Biochemist: The target is a putative PIN domain protein from a Candidatus Lokiarchaeota archaeon: MKNNSIVIDTGVFIEFLEGSELGTKFEQFLLDNSDIYHYLVSPLVETELKYFFCRKLGIDEAILMIDDFLKDFYIYPESELRNEASRLKCLYPISLAVCYSISIATLNSIPVIFKKEKELKEKLEKLTNEAEIRFIEDI

The starting nanobody, numbered sequentially along the chain, is: QVQLVESGGGLVQAEGSLRLSCLVSGDVSRYTMMGWYRQAPGKQREFVARIISDSYTAYADSVRGRFTISKDNSKKTLYLQMGSLQPEDTAVYYCRLRISRGYWGQGTQVTVSS

Backbone model:
Amino acid sequence: MKNNSIVIDTGVFIEFLEGSELGTKFEQFLLDNSDIYHYLVSPLVETELKYFFCRKLGIDEAILMIDDFLKDFYIYPESELRNEASRLKCLYPISLAVCYSISIATLNSIPVIFKKEKELKEKLEKLTNEAEIRFIEDI
Amino acid sequence: QVQLVESGGGLVQAEGSLRLSCLVSGDVSRYTMMGWYRQAPGKQREFVARIISDSYTAYADSVRGRFTISKDNSKKTLYLQMGSLQPEDTAVYYCRLRISRGYWGQGTQVTVSS
Repeated sequence: MKNNSIVIDTGVFIEFLEGSELGTKFEQFLLDNSDIYHYLVSPLVETELKYFFCRKLGIDEAILMIDDFLKDFYIYPESELRNEASRLKCLYPISLAVCYSISIATLNSIPVIFKKEKELKEKLEKLTNEAEIRFIEDI
Repeated sequence: QVQLVESGGGLVQAEGSLRLSCLVSGDVSRYTMMGWYRQAPGKQREFVARIISDSYTAYADSVRGRFTISKDNSKKTLYLQMGSLQPEDTAVYYCRLRISRGYWGQGTQVTVSS
């Protein structure tokens, strides 16, 4: 693949950070493709990671850990995403956070990677003409 | 301009223990993420353990409960304490700093005899 950028959504990072089997599969994908990718992240993914880990670590430790982790990633400016995320939210029954992640992909014509979760997979199948949507289970 | 040097590998019998060290040199004042990976002969390099912000750790299922990652910031050294070693732990062990433009050491060989 010659595209050197991908968008990563919250569920993928949770698996990666926790070292689960799916997270290890995603890490292997990164190792196999280590020479080519810029990793783009919605600002809402930052918020979701912080609150998810806050519930496990407490707020101060979660902020510190997620800030350090995200230094390796490009956090896309929220102001550049608003119109596209609004359009996607209007048209599709997906969460606002998912709309922000997909908006990076649509605006840049690059793939976005999600974790397959029960209802999310079915909802995202409706968006295959909007963006190249991938799941960590299938990579 | 960061250099990573692993040491502490060697030959050990099953159920034995080893401690690996990774000395970080160069101008890195803050580590975003550090980890250990391993590559057995004929296999792909795989994740072993990760530490973020001095405190958040994660382990591959195959080593959870047997291995412990830690670091000493004053010595700029990352450690992997390996216990209850088994022959399938035989591999070259690498430390890594960061994910995206990450730095790798040259590796240290661990051989576990049955």

Structural biologist: Every structure and binding effect here is computed rather than measured.

Biochemist: How does the nanobody mutant S53F/A58R/R98H/I99N compare with that starting template?

Structural biologist: It scores far below it, and no reliable complex is predicted. In the template, Ser53 in CDR2 hydrogen-bonds to the target's Asp68 and Leu64 backbone, and Ala58 rests on its Glu18. In CDR3, Arg98 forms a salt bridge with target Asp72, while Ile99 lies against target Phe16, Phe69 and Phe73. Polar asparagine probably suits that aromatic patch poorly, but any of the changes could be responsible.

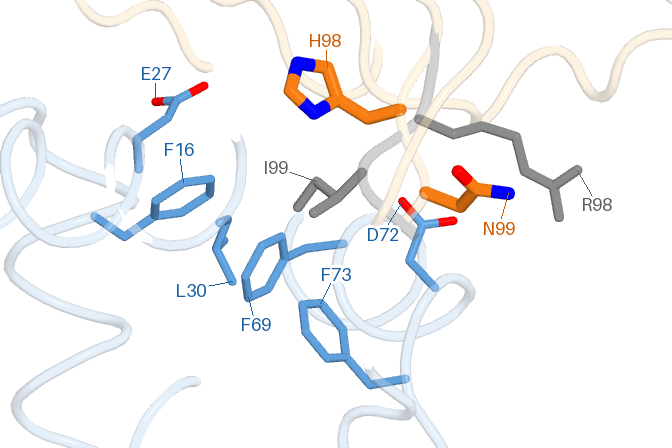
I99N and R98H laid onto the template's pose near target Phe16, Phe69 and Asp72, with old side chains gray, new ones orange and target residues blue. Each close-up shows one of several predicted models, with close polar atoms joined by dashes; the text follows the consensus of the predictions, so the two can differ.

Biochemist: What about R30G/T32D/S53P/I99T?

Structural biologist: It is inferior by the score. In CDR1, Gly30 removes a positive charge near the target's Lys71, but Asp32 brings a negative one close to its Asp68, where threonine packed. Pro53 loses serine's hydrogen bonds, and Thr99 gives up the target's phenylalanines. Repulsion and lost packing are both plausible costs.

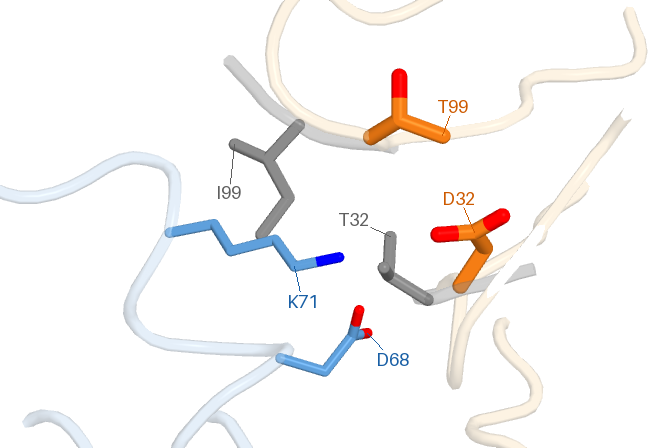
I99T and T32D with target Asp68 and Lys71, the old binder laid onto the new pose.

Biochemist: And R50E/S100N?

Structural biologist: This mutant falls far below the template by the score and has no dependable pose. Arg50 in CDR2 normally packs against the target's Phe16, hydrogen-bonds to its backbone and pairs with target Glu27, which a glutamate would be expected to repel. Ser100 in CDR3, also replaced, touches target Tyr39 in the template.

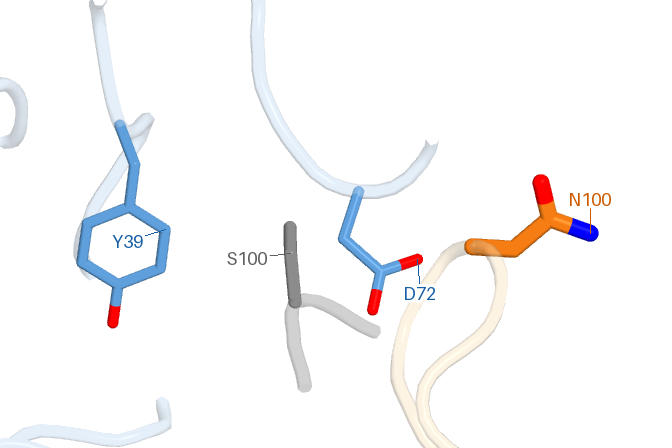
S100N laid onto the template's pose beside target Tyr39 and Asp72.

Biochemist: What happens with R50L/Y56F/A58D/R98Y?

Structural biologist: It is far inferior by the score, and its placement is uncertain. Neither Leu50 nor Tyr98 can form a salt bridge. Phe56 in CDR2 lacks the hydroxyl of Tyr56, which hydrogen-bonds to the target's Leu17 backbone, and Asp58 would put an acid beside target Glu18. These costs can't be separated.

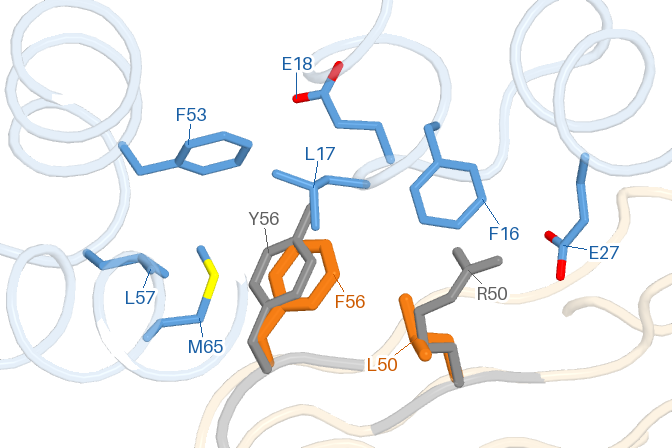
Y56F and R50L laid onto the template's pose near target Phe16, Leu17, Glu27 and Phe53.

Biochemist: How does S53R/R96I/R98F/S100Y do?

Structural biologist: It scores below the template, in a shifted pose. Arg53 gains salt bridges to the target's Glu61 and Asp68, and Tyr100 makes a backbone hydrogen bond to its Asp72. However, Phe98 trades the Asp72 salt bridge for packing on target Glu27 and Leu31, Ile96 drops a marginal contact, and the binder's Tyr56 leaves target Leu17. The new charge pairs apparently don't compensate.

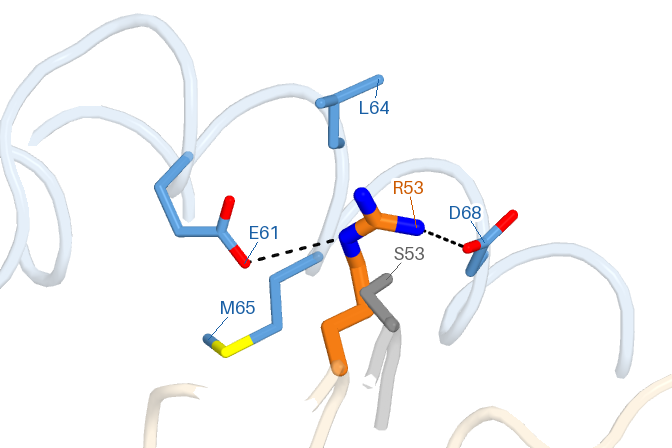
S53R with target Glu61, Leu64, Met65 and Asp68.

Biochemist: What does S55T/S100N do?

Structural biologist: It scores about level with the template, which stays. Thr55 in CDR2 only brushes the target, much as serine did, and Asn100 keeps target Tyr39 while adding Asp72. Since S100N is tolerated here, R50E is the likelier cause of that earlier pair's collapse.

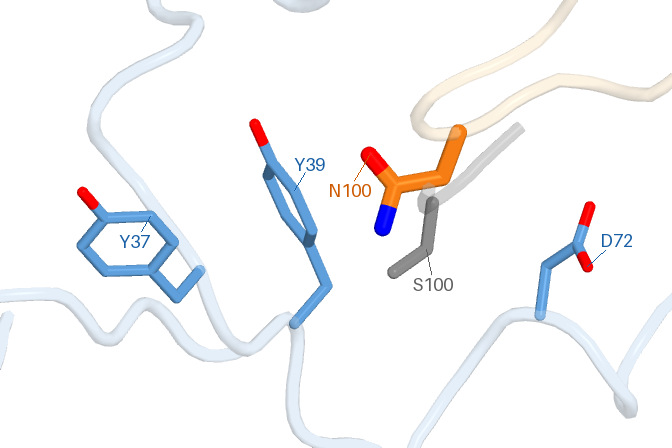
S100N with target Tyr37, Tyr39 and Asp72.

Biochemist: And R30N/I52S?

Structural biologist: This one is superior by the score and becomes the template. Asn30 makes no lasting contact, but removing the arginine may ease repulsion from the target's Lys71. Ser52 in CDR2 surrenders isoleucine's packing on target Met65 and Phe69. The pose moves, bringing the binder's Tyr31 against target Glu61 and Leu64, although hydrogen bonds from its Ser53 and Tyr56 disappear. Neither change can be credited alone.

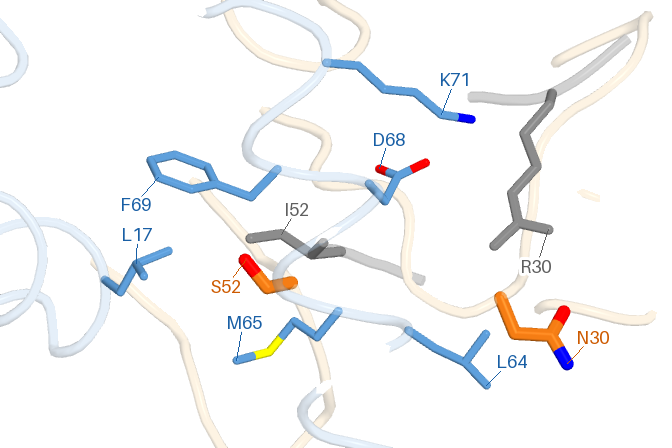
I52S and R30N with target Met65, Phe69 and Lys71.

Biochemist: What comes of R50V/R98N?

Structural biologist: It scores far below the new template, with no trustworthy pose. Here Arg98 only packs on the target's Asp72 and sits near its Lys71, whereas Arg50 still holds target Phe16 and Glu27. Short, nonpolar valine cannot supply those polar bonds. Every Arg50 replacement so far loses the pose, though always alongside other changes.

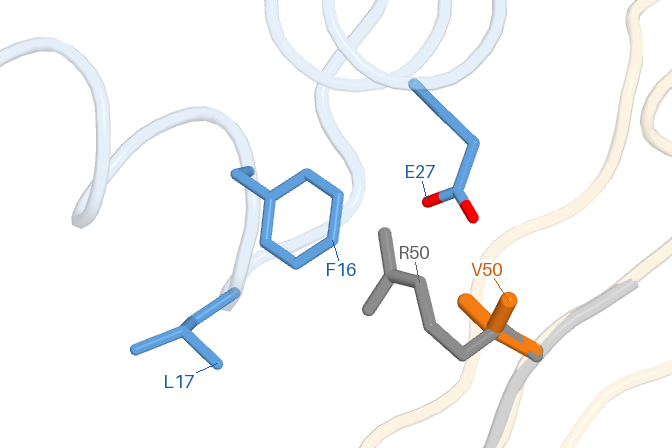
R50V laid onto the template's pose near target Phe16, Leu17 and Glu27.

Biochemist: How about Y31G/Y56N/Y59N/S100R?

Structural biologist: By the score it is inferior. Gly31 loses the tyrosine's contacts with the target's Glu61, Leu64 and Met65, and Asn56 no longer packs on its Glu18, Phe53 and Leu57. Position 59 stays peripheral. Arg100 hydrogen-bonds to the target backbone at Ile36 and Asp72, but losing the aromatic packing probably outweighs that.

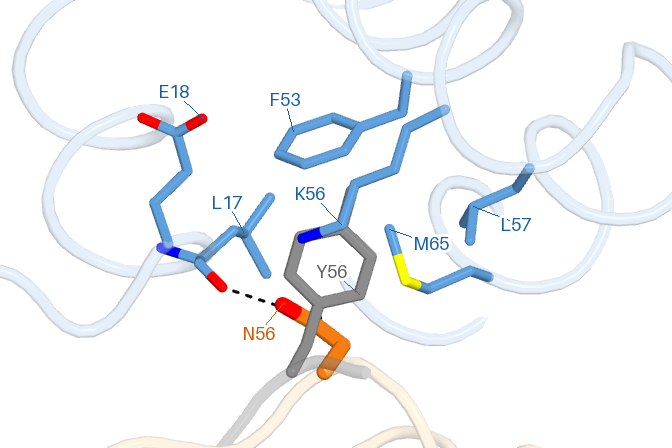
Y56N with target Leu17, Glu18, Phe53 and Leu57.

Biochemist: And T32K/M33Y in CDR1?

Structural biologist: The mutant scores far below the template. Lys32 packs on the target's Asp68 without threonine's hydrogen bond, and forms no salt bridge despite the opposite charge. Tyr33 keeps target Phe69 but exchanges Phe16 for Leu17 and Asp68, while the binder's Tyr31 comes off target Glu61 and Leu64. The larger side chains may crowd this part of the interface.

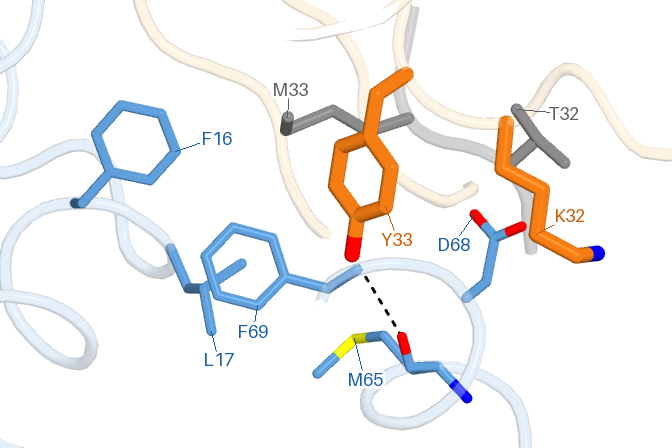
M33Y and T32K with target Phe16, Asp68 and Phe69.

Biochemist: What about S55V/S100I?

Structural biologist: It scores above the template and replaces it. Ser55 had no stable contact, whereas Val55 packs on the target's Leu57. Ile100 keeps the backbone hydrogen bond to target Asp72 and adds packing on Leu30, Tyr39, Asp72 and Phe73. Both changes cover nonpolar surface that serine left open, which likely explains the gain.

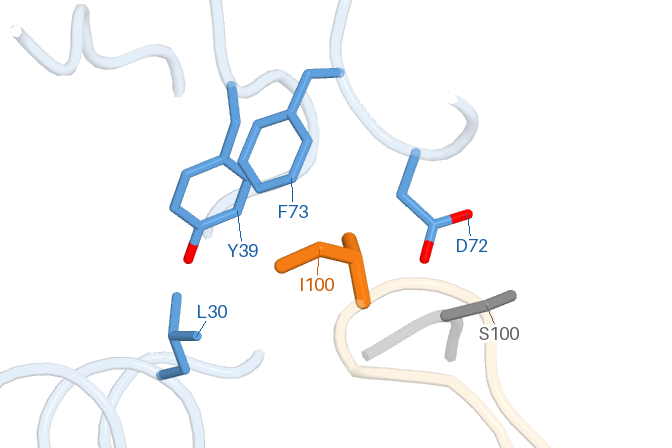
S100I with target Leu30, Tyr39, Asp72 and Phe73.

Biochemist: How does Y31W/I100F compare?

Structural biologist: It comes out inferior by the score. Trp31 fails to keep tyrosine's packing on the target's Glu61, Leu64 and Asp68. Phe100 touches the same residues as isoleucine but loses the backbone hydrogen bond. The binder's Ser53 regains its bond to target Asp68 as Thr32 loses its own. Bigger rings seem to bring no better fit.

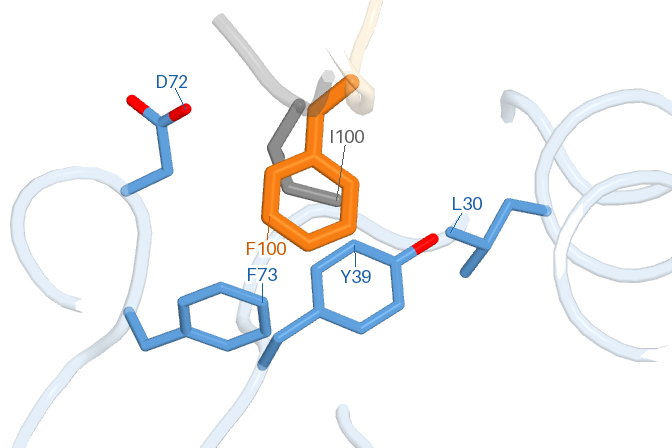
I100F with target Leu30, Tyr39, Asp72 and Phe73.

Biochemist: And R98F/I100P?

Structural biologist: That scores below the template. Phe98 reaches the target's Phe16, Phe69 and Phe73, but gives up the Asp72 salt bridge that arginine makes in this template, and the binder's Ile99 loses target Phe16. Pro100, lacking an amide hydrogen, loses the backbone bond as well as contact with target Leu30. The new ring may simply compete with Ile99.

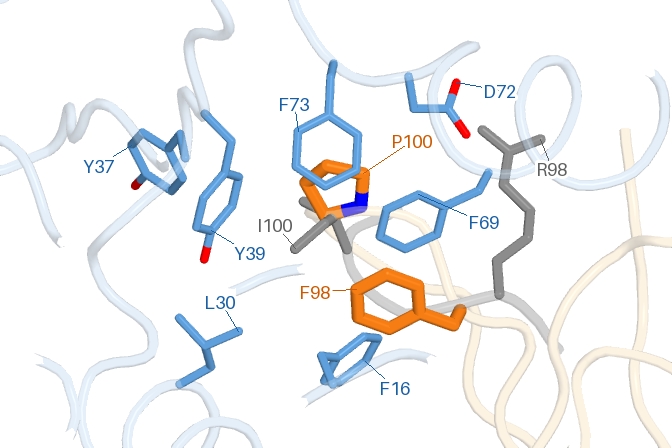
I100P and R98F with target Phe16, Leu30, Asp72 and Phe73.

Biochemist: What does S29K/T32S/M33L/S52V give?

Structural biologist: A mutant superior by the score, which becomes the template. Ser32 keeps the hydrogen bond to the target's Asp68 and also packs against it, while Leu33 retains target Phe16 and Phe69. Val52 packs on target Met65, which serine only grazed, and Lys29 has no regular partner. As the pose shifts, the binder's Ser53 also bonds to Asp68, while its Tyr31 leaves target Glu61 and Leu64. Compact side chains may fit better here, but no change is isolated.

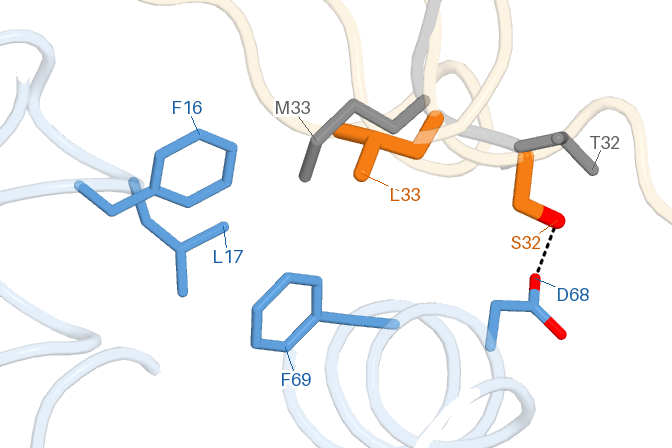
M33L and T32S with target Phe16, Leu17, Asp68 and Phe69.

Biochemist: How does N30Q/Y56F/A58S/R96V fare?

Structural biologist: It scores far below the template. Phe56 keeps its packing but loses tyrosine's hydrogen bond to the target's Leu17 backbone, which Ser58 now bonds instead. Gln30 and Val96 shed only faint contacts, and the binder's Arg101 loses its bond to the backbone of target Tyr37. The contacts don't readily explain so large a drop.

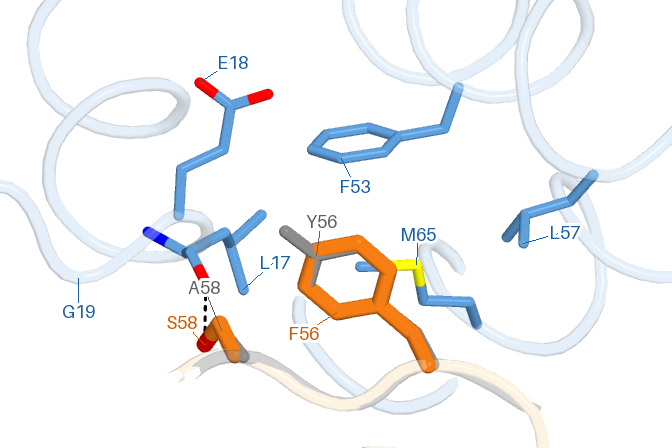
Y56F and A58S with target Leu17, Glu18, Phe53 and Leu57.

Biochemist: And V55M/I100L?

Structural biologist: It is inferior by the score. Met55 adds the target's Leu64 to valine's contact with Glu61, and Leu100 touches the same residues as isoleucine. The likelier cost is indirect, since the binder's Tyr56 loses both its packing and its hydrogen bond at target Leu17.

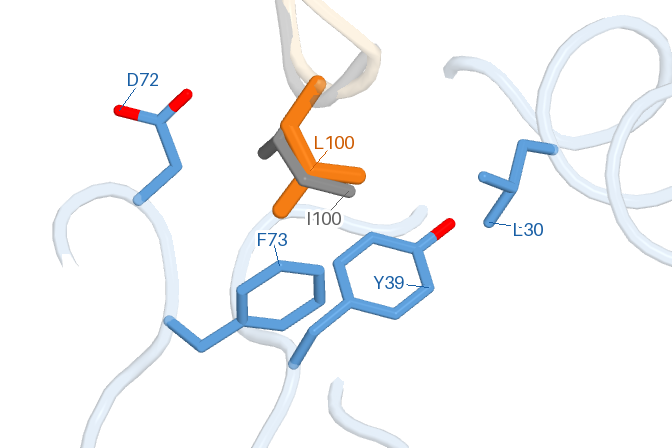
I100L with target Leu30, Tyr39, Asp72 and Phe73.

Biochemist: Which design is best overall?

Structural biologist: The template carrying S29K/R30N/T32S/M33L/I52V/S55V/S100I, which scores far above the start and has a confidently predicted interface: QVQLVESGGGLVQAEGSLRLSCLVSGDVKNYSLMGWYRQAPGKQREFVARIVSDVYTAYADSVRGRFTISKDNSKKTLYLQMGSLQPEDTAVYYCRLRIIRGYWGQGTQVTVSS

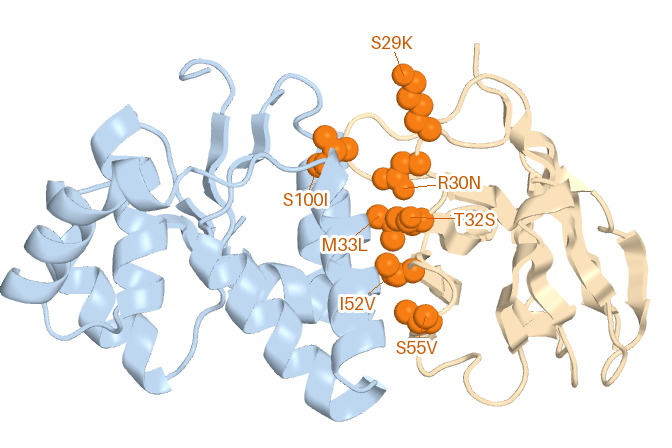
The final complex, with the target pale blue, the binder pale orange and side chains that differ from the start as orange spheres.

Biochemist: So what does this target want from a binder?

Structural biologist: The predictions favor aliphatic side chains on its nonpolar helical surface: the binder's Leu33 and Ile99 on target Phe16, Val52 on target Met65, and Ile100 against target Leu30, Tyr39 and Phe73, with valine also at binder position 55. Around these, they favor Arg50 paired with target Glu27 and the Phe16 backbone, Arg98 with target Asp72, small hydroxyl side chains at 32 and 53 for target Asp68, and Tyr56 bonding to target Leu17 while packing on Phe53 and Leu57.

They disfavor replacing Arg50, Tyr56 or Arg98, making position 99 polar, and putting charge or bulk at 32 and 33. An arginine at 30, near target Lys71, also looks best avoided. Because the changes always come in groups, each of these preferences is an inference.